The target is an iron chaperone from Shewanella algae.

Target sequence: MSNSDLKSSEVDDYISAQSADVRKVLEELRSVIWKSAPYICELMNYNIPAFALVEGGKREKQIMIAGYKKHVGFYPHPDVIEEFKNSYRASNTQKVLFNFL

Starting antibody Fv, with heavy (HC) and light (LC) chains each numbered sequentially: VH: QVQLQQSGSEMARPGASVKLPCKASGDDFTRYTIHWVKQRHGHGPEWIGNILPGRGSTNYAEKFKNKVTLTVDRSSRTVYMHLSRLTSEDSAVYYCTRPNFKLGFDYWGQGTSLTVSS VL: DILMTQTPLSLPVSLGDQASISCRSSQNLVNPGEHDILEWYLQRPGQSPKLLIYKADNRASGVPDRFSGSGSGTDFTLKISRVEAEDLGIYYCFQSLQPPYTFGGGTKLEIK

The predicted pose of the binder on its target:
């Protein structure tokens, strides 16, 4: 099972449909999210990219991102935020995501 | 080119189990969700659930959680829908379907007609 | 669960007529990206459903421009400007905003 098999082409398609500036930011966010936790499952939820932090994780275990005309949306569930806050020894990547909040 | 191949007809007795294949051809088998839809004769479709073949992760409608199990065989590029404890209410056409680039379910199997009778 | 209600149940037409089909959802279908996650499908007799419209008003590839979708929030419409024989069948609206994804009850477009 390769790393490319773990990423979603539905997420690829969503991001590729965005304007160039929005696409660049979304790909940067995607990369940072993938580095933030030992397990990431990409899926679509609410028809936008979602990233589950555990297998089978529903919205409360997800970070979602969206593209708009001139900006991006970043939507970690509050329970995800609390998980990162409670980890005093979070990785540098988790600290970067926390600072996006 | 993406195609989803299903068996044409399946017969089963009440109380038995059945395993319906959906074989994907084309690229990118592991990274698009495969969805299943039930349609009884004379009725509208019902969404059953989906599977992401690369991870094997599943999501089911509550109505089908205790009836249906989705599995994947990556080597044969086939998703299987397992139906258990069959009754006559399970007699239906079952479609597998997949989203396309950008959007909704643009690729559909031709459907498997399941008949459950004594 | 999001309920999808279609009207009418049956829509008899003559070829060349305009047809209009309504779909109402029990919840707002707008997602965080500000799109209405509403699709329209046509199912001809003995065939699989065919995607016509996605995100309420975007035609799928290969769908003729006589098909148009409109509406937002909870109220949506599919219009066919000039009905052709190949357009006959049952039309379904569908929400894929959140599981369980749900179809409308269908509208049968048929000849008078």
């Amino acid at each position: 099972m390769s790393n490319s098999d773990l990423k979603s082409s539905e997420v690829d398609d969503y991001i590729s449909a965005q304007s160039a500036d929005v696409r660049k930011v979304l790909e940067e966010l995607r990369s940072v999210i993938w580095k933030s936790a030992p397990y990431i499952c990409e899926l679509m939820n609410y028809n936008i990219p979602a990233f589950a932090l555990v297998e089978g994780g529903k919205r409360e275990k997800q970070i979602m991102i969206a593209g708009y005309k001139k900006h991006v949306g970043f939507y970690p569930h509050p329970d995800v935020i609390e998980e990162f806050k409670n980890s005093y020894r979070a990785s540098n990547t988790q600290k970067v995501l926390f600072n996006f909040l | 080119q993406v195609q989803l191949q299903q068996s044409g007809s399946e017969m089963a007795r009440p109380g038995a189990s059945v395993k319906l294949p959906c074989k994907a051809s084309g690229d990118d088998f592991t990274r698009y969700t495969i969805h299943w839809v039930k349609q009884r004769h004379g009725h509208g479709p019902e969404w059953i659930g989906n599977i992401l073949p690369g991870r094997g992760s599943t999501n089911y409608a509550e109505k089908f959680k205790n009836k249906v199990t989705l599995t994947v065989d990556r080597s044969s590029r086939t998703v299987y829908m397992h139906l258990s404890r069959l009754t006559s209410e399970d007699s239906a056409v079952y479609y597998c379907t997949r989203p396309n680039f950008k959007l909704g379910f643009d690729y559909w199997g031709q459907g498997t007609s399941l008949t459950v009778s004594s | 669960d999001i309920l999808m209600t279609q009207t009418p149940l049956s829509l008899p037409v003559s070829l060349g007529d305009q047809a209009s089909i309504s779909c109402r959802s029990s919840q707002n279908l707008v997602n965080p990206g500000e799109h209405d996650i509403l699709e329209w499908y046509l199912q001809r007799p003995g065939q699989s459903p065919k995607l016509l419209i996605y995100k309420a008003d975007n035609r799928a590839s290969g769908v003729p421009d006589r098909f148009s979708g409109s509406g937002s929030g909870t109220d949506f419409t599919l219009k066919i400007s000039r009905v052709e024989a190949e357009d006959l069948g049952i039309y379904y609206c569908f929400q894929s905003l959140q599981p369980p994804y749900t179809f409308g009850g269908g509208t049968k477009l048929e000849i008078k």

Every structure and binding effect we discuss is computed; nothing has been measured.

We begin in CDR-L3 with LC L97R/Y101R. LC Leu97 lies against the target's Tyr46, their backbones hydrogen-bonded, while LC Tyr101 just grazes the target's Met44. When this pair is modeled, the complex is greatly destabilized, and no reliable pose emerges. Two long, charged side chains may suit this uncharged patch poorly, though we cannot separate their effects.

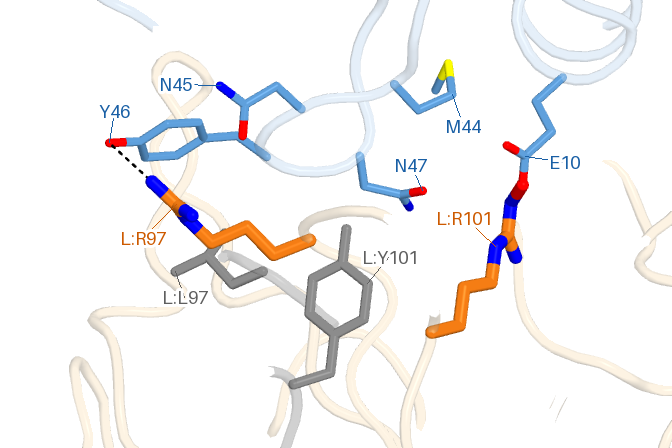
LC L97R/Y101R near target Met44 and Tyr46, with old side chains in gray, new ones in orange and target residues in blue. Each close-up shows one of several predicted models, with close polar atoms joined by dashes; some don't hold up in repeat predictions, and the text doesn't count them.

Now take HC R55K, in CDR-H2. HC Arg55 rests on the target's Leu6 and Cys41 and hydrogen-bonds to its backbone at Ile40. Predicted binding comes out about equal to that of the best design so far. Lysine makes the same contacts, presumably because it too offers a long carbon stem and a donor at the tip. We keep arginine.

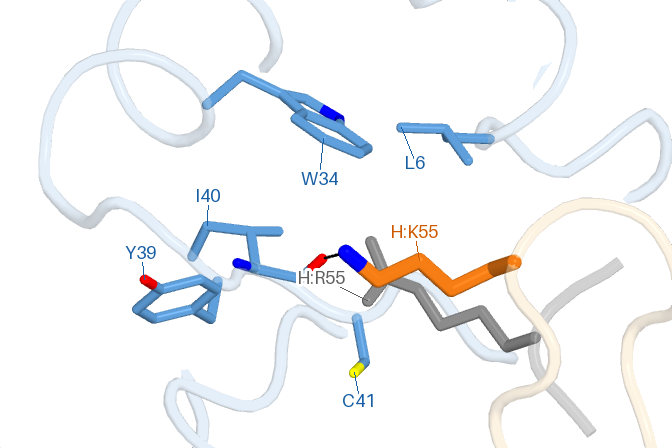
HC R55K beside target Leu6, Ile40 and Cys41.

In the same loop, HC L52Y replaces a leucine that only brushes the target's Glu42. This mutation is predicted to be highly detrimental to binding. The model cannot place the antibody with confidence, so we have no new contacts to explain the loss. Leucine stays.

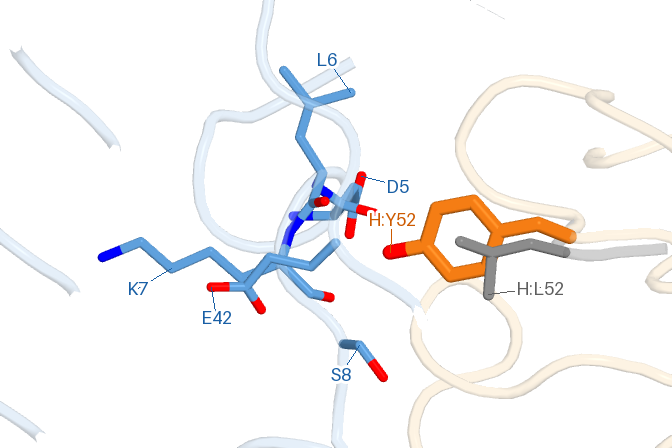
HC L52Y laid onto the earlier design's pose, with target Leu6, Ser8 and Glu42.

We move to CDR-L1 for LC E34G/I37M. LC Glu34 leans on the target's Tyr68, and LC Ile37 on its Asn47. In the model, the complex is severely destabilized and has no dependable pose. Glycine gives up a side chain, and methionine trades a branched shape for a flexible one. Either could loosen the loop's fit, and we adopt neither.

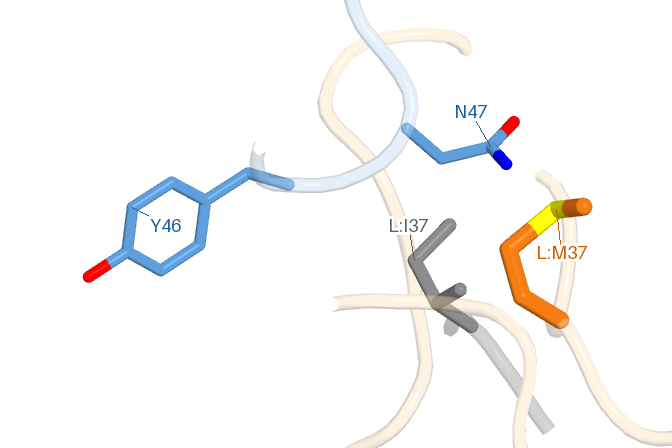
LC I37M next to target Tyr46 and Asn47.

Next is HC T30Q, in CDR-H1, where threonine hydrogen-bonds to Asp5 on a target helix. With this mutation, computed binding is stronger than for the best design so far. Yet glutamine loses the hydrogen bond and hardly reaches Asp5. The contacts do not explain the gain, though they suggest that this bond is dispensable. We carry HC Gln30 forward.

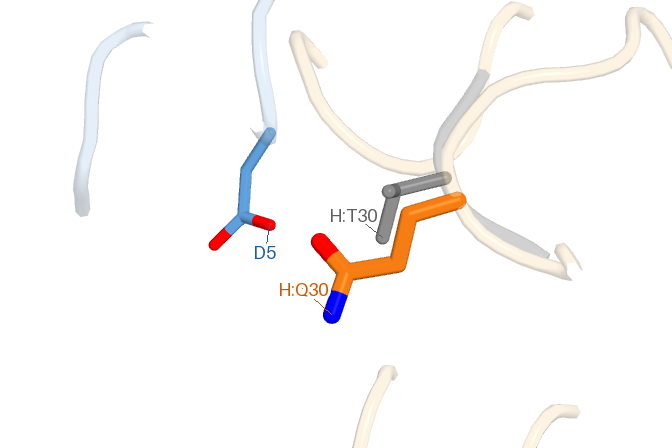
HC T30Q and target Asp5.

On that background we try HC L52F/S57I, in CDR-H2. HC Leu52 has only its faint contact with the target's Glu42, and HC Ser57 an equally faint one with Cys41. The pair is predicted to benefit binding. Phenylalanine now sits against the target's Leu6 and Ser8, and isoleucine against Cys41, although HC Arg31 stops packing against the target's Lys7. Larger nonpolar side chains probably cover surface that was poorly filled before. We cannot divide the credit, and both go forward.

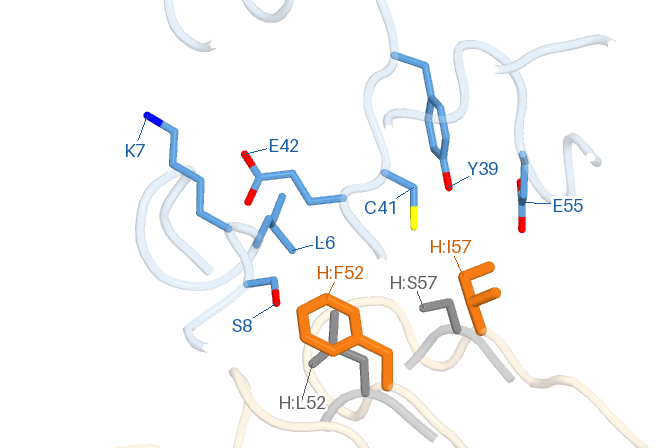
HC L52F/S57I with target Leu6, Ser8, Cys41 and Glu42.

Nearby, HC G54H puts a ring on a glycine that skims the target's Met1, Asp5 and Leu6. When we model it, the complex is strongly destabilized. This is despite new contacts: histidine touches Leu6 and hydrogen-bonds to the Asp5 backbone, while HC Arg55 and HC Asn59 gain hydrogen bonds to the target's Tyr39 and Lys58. Framework residue HC Arg74 does lose its contact with Met1. The loop may need glycine's small size or backbone freedom, at a cost that added bonds cannot repay. We leave glycine in place.

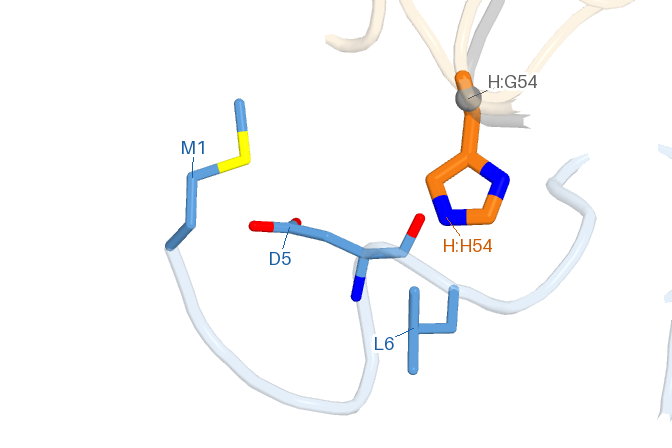
HC G54H facing target Met1, Asp5 and Leu6.

Consider HC R31Q/R55I. HC Arg31, in CDR-H1, forms a salt bridge with the target's Asp12, hydrogen-bonds to its backbone at Ser4, Lys7 and Ser9, and packs against Asp5 and Ser9, with the like-charged target Arg30 close by. HC Arg55 contacts the target's Leu6, Tyr39 and Cys41 and the Ile40 backbone. Predicted binding comes out far weaker than for the best design so far, without a trustworthy pose. Neutral glutamine cannot make the salt bridge, which is a plausible cause, but this variant alone cannot assign blame. Both arginines remain.

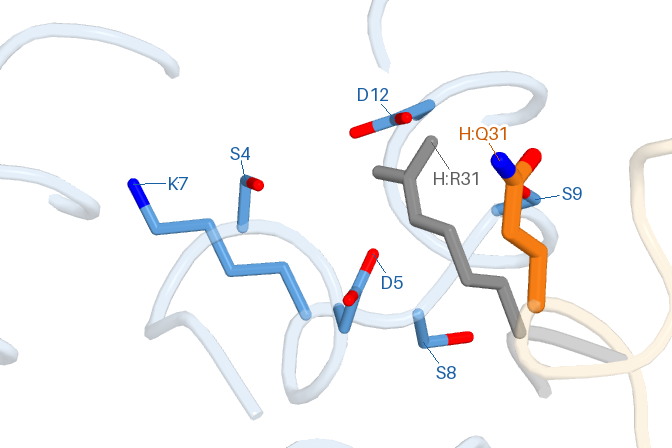
HC R31Q laid onto the earlier design's pose, among target Ser4, Lys7, Ser9 and Asp12.

With HC G54D we return to the glycine beside the target's Met1, Asp5 and Leu6. Aspartate is predicted to harm binding severely, and the model settles on no clear pose. Repulsion from Asp5 could contribute. But histidine also fared badly, so the simpler inference is that this spot tolerates side chains poorly. Glycine stays.

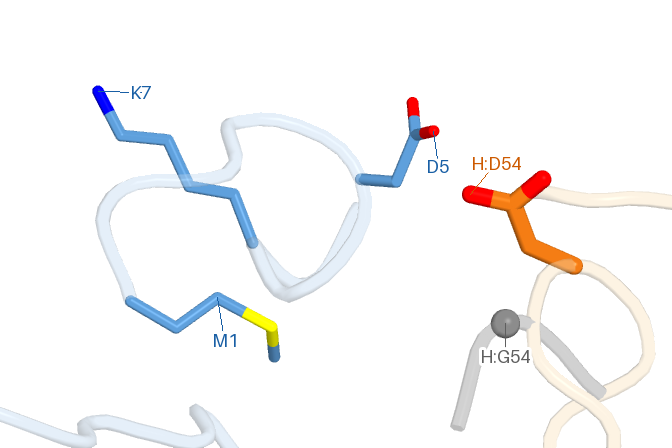
HC G54D near target Met1, Asp5 and Lys7.

Now we look at HC T33S/F52Y. HC Thr33, in CDR-H1, packs against the target's Glu10 and hydrogen-bonds to it through both backbone and side chain. HC Phe52 lies on the target's Leu6 and Ser8. The modeled complex is essentially unaffected. Serine keeps the hydrogen bonds but loses the packing, while tyrosine shifts to the target's Leu43 and bonds to the Met44 backbone. Gains and losses may cancel. Notice that tyrosine at HC 52 did very badly earlier, so its effect seems to depend on the surrounding residues. We take neither mutation.

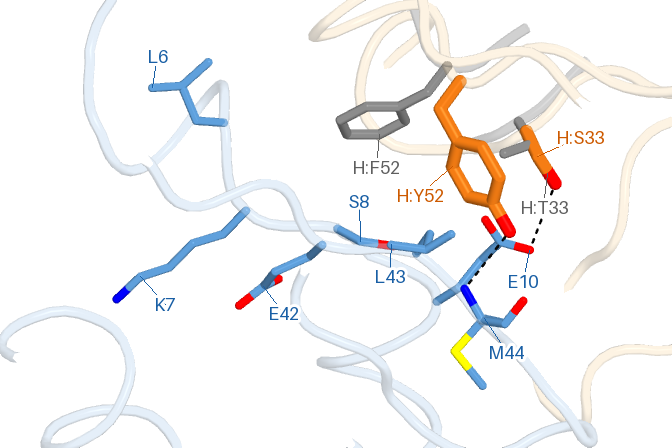
HC T33S/F52Y with target Leu6, Ser8, Glu10, Leu43 and Met44.

HC R55V shortens the residue that spans the target's Leu6, Tyr39 and Cys41 and bonds to the Ile40 backbone. Computed binding roughly matches the best design so far. Valine retains only Cys41. Elsewhere, HC Leu103 picks up the target's Tyr14, while HC Arg31 loses its bond to Ser4 and HC Arg74 its contact with Met1. Apparently neither the charge nor the hydrogen bond at HC 55 is essential, but with no gain we retain arginine.

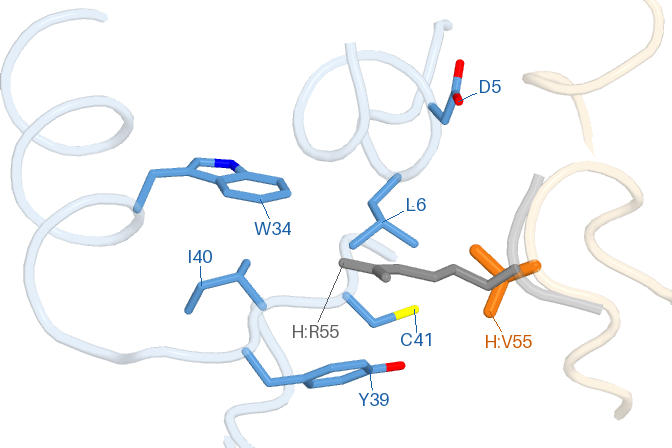
HC R55V beside target Leu6, Tyr39, Ile40 and Cys41.

Back in CDR-L1, LC E34D removes one methylene from the glutamate that rests on the target's Tyr68. This mutation is predicted to help binding. Aspartate still rests on Tyr68, and the only other change is that HC Arg74 leaves the target's Met1, so the contacts offer little explanation. Perhaps a shorter side chain of the same charge is easier to hold in place. LC Asp34 joins the design.

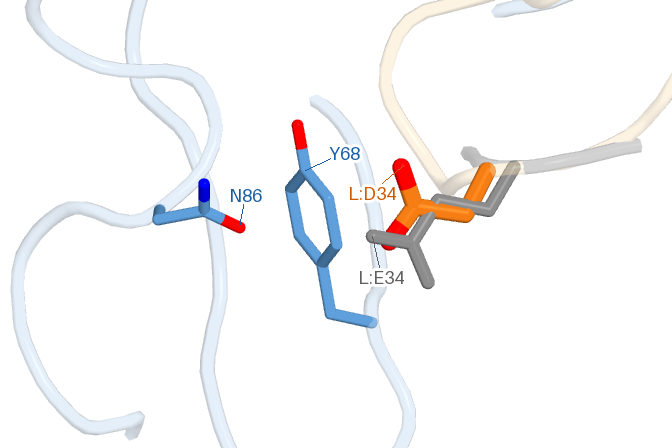
LC E34D with target Tyr68 and Asn86.

One position earlier, LC G33M alters a glycine whose backbone hydrogen-bonds to the target's Tyr68. When it is modeled, the complex is greatly destabilized. Methionine packs against the target's Ala66 and Tyr68, and LC Asn31 gains packing with Tyr46. However, the backbone bond disappears, LC Asp34 comes off Tyr68, and HC Ile57 comes off Cys41. The added bulk probably displaces the loop and shifts the wider fit. We keep glycine.

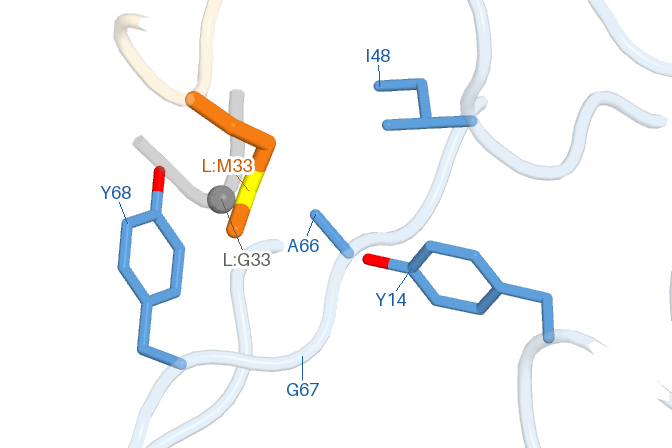
LC G33M alongside target Ala66 and Tyr68.

HC R55F brings an aromatic ring to the site where arginine meets the target's Leu6, Tyr39, Cys41 and Ile40 backbone. Predicted binding is weaker than for the best design so far. Phenylalanine touches the target's Met1, Leu6, Tyr39 and Glu55, but neither Cys41 nor Ile40. Valine gave up the Ile40 bond without penalty, so the likelier problem is the broad, rigid ring. Arginine stays.

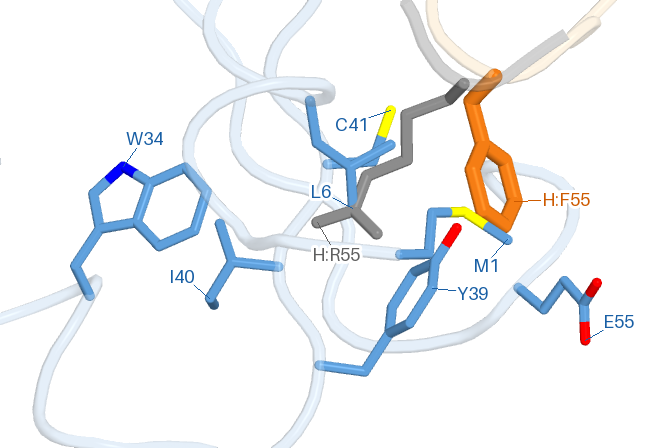
HC R55F among target Met1, Leu6, Tyr39, Cys41 and Glu55.

In CDR-L1 again, LC N31R replaces an asparagine that hydrogen-bonds to the backbone of the target's Tyr46. The mutation is predicted to be very damaging to binding, and no credible pose is found. Arginine can donate hydrogen bonds too, but it is probably too long to do so from the same spot. We keep asparagine.

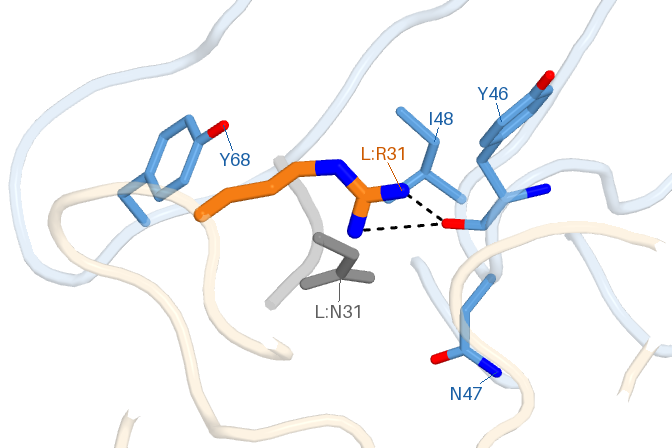
LC N31R near target Tyr46, Asn47 and Tyr68.

HC R55T puts a small polar residue in place of the arginine contacting the target's Leu6, Tyr39, Ile40 and Cys41. The modeled complex is about as stable as before. Threonine touches only Leu6. HC Ile57 trades the target's Cys41 for Gly56, HC Phe52 leaves Leu6, and HC Arg31 loses a hydrogen bond to Ser9. This edge of the interface seems able to rearrange around a small residue at little cost. We make no change.

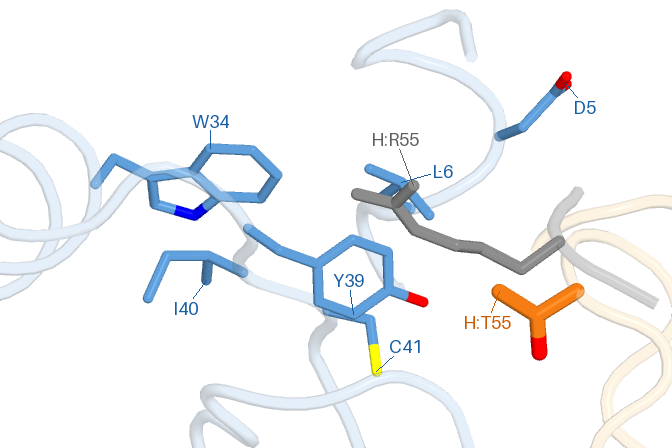
HC R55T with target Leu6, Tyr39, Ile40 and Cys41.

Now take HC R55I with LC D57S. HC Arg55 has those same target partners, while LC Asp57, in CDR-L2, makes no lasting contact with the target. Computed binding comes out level with the best design so far, and we adopt neither mutation. Isoleucine packs against Leu6 and Cys41, and serine also stays clear of the target. HC Arg31 loses its bond to the target's Ser4, and HC Phe101 its contact with Asp13. Since isoleucine is tolerated here, R31Q becomes the likelier cause of the large loss with HC R31Q/R55I, although the backgrounds differ.

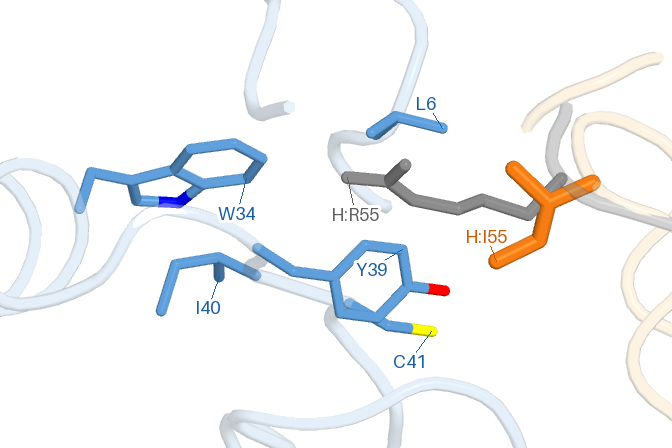
HC R55I beside target Leu6, Tyr39, Ile40 and Cys41.

The best design overall therefore carries HC T30Q/L52F/S57I and LC E34D. It is predicted to bind far better than the starting antibody, with a confidently modeled interface.

Final sequence: VH: QVQLQQSGSEMARPGASVKLPCKASGDDFQRYTIHWVKQRHGHGPEWIGNIFPGRGITNYAEKFKNKVTLTVDRSSRTVYMHLSRLTSEDSAVYYCTRPNFKLGFDYWGQGTSLTVSS VL: DILMTQTPLSLPVSLGDQASISCRSSQNLVNPGDHDILEWYLQRPGQSPKLLIYKADNRASGVPDRFSGSGSGTDFTLKISRVEAEDLGIYYCFQSLQPPYTFGGGTKLEIK

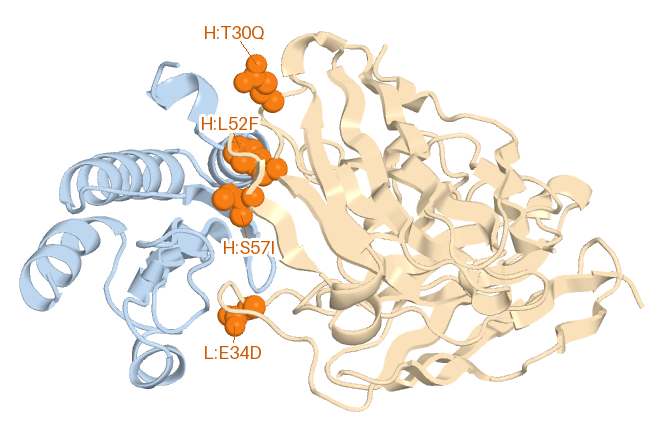
The whole final complex, with the target in pale blue, the binder in pale orange and the side chains that differ from the start as orange spheres.

So what does this target want? Along its helix from Ser9 to Asp13, the predictions favor hydrogen-bonding partners and a positive charge. HC Arg31 pairs with Asp12 and grips the nearby backbone, HC Asp28 bonds to Ser9, a small hydroxyl residue at HC 33 meets Glu10, and HC Tyr32 bonds to Asp13. HC Pro99 and HC Phe101 add packing on this helix. At HC 30, glutamine is preferred to threonine, for reasons the contacts leave open.

Around the target's Leu6 and Cys41, the predictions favor nonpolar cover from HC Phe52 and HC Ile57 together. HC 55 accepts long basic residues or compact branched ones, but phenylalanine is disfavored, and HC 54 is best left as glycine.

At the target's Tyr46 and Tyr68 loops, the predictions favor a close fit from compact residues: LC Asn31 and LC Gly33 for hydrogen bonds, and LC Asp34 against Tyr68. LC Pro32, Ile37, Leu97 and Gln98 complete that patch. They argue against adding bulk at LC 31 or 33, against arginines at both LC 97 and 101, and against LC E34G combined with I37M. In these models, new contacts do not make up for replacing either glycine that lies against the target.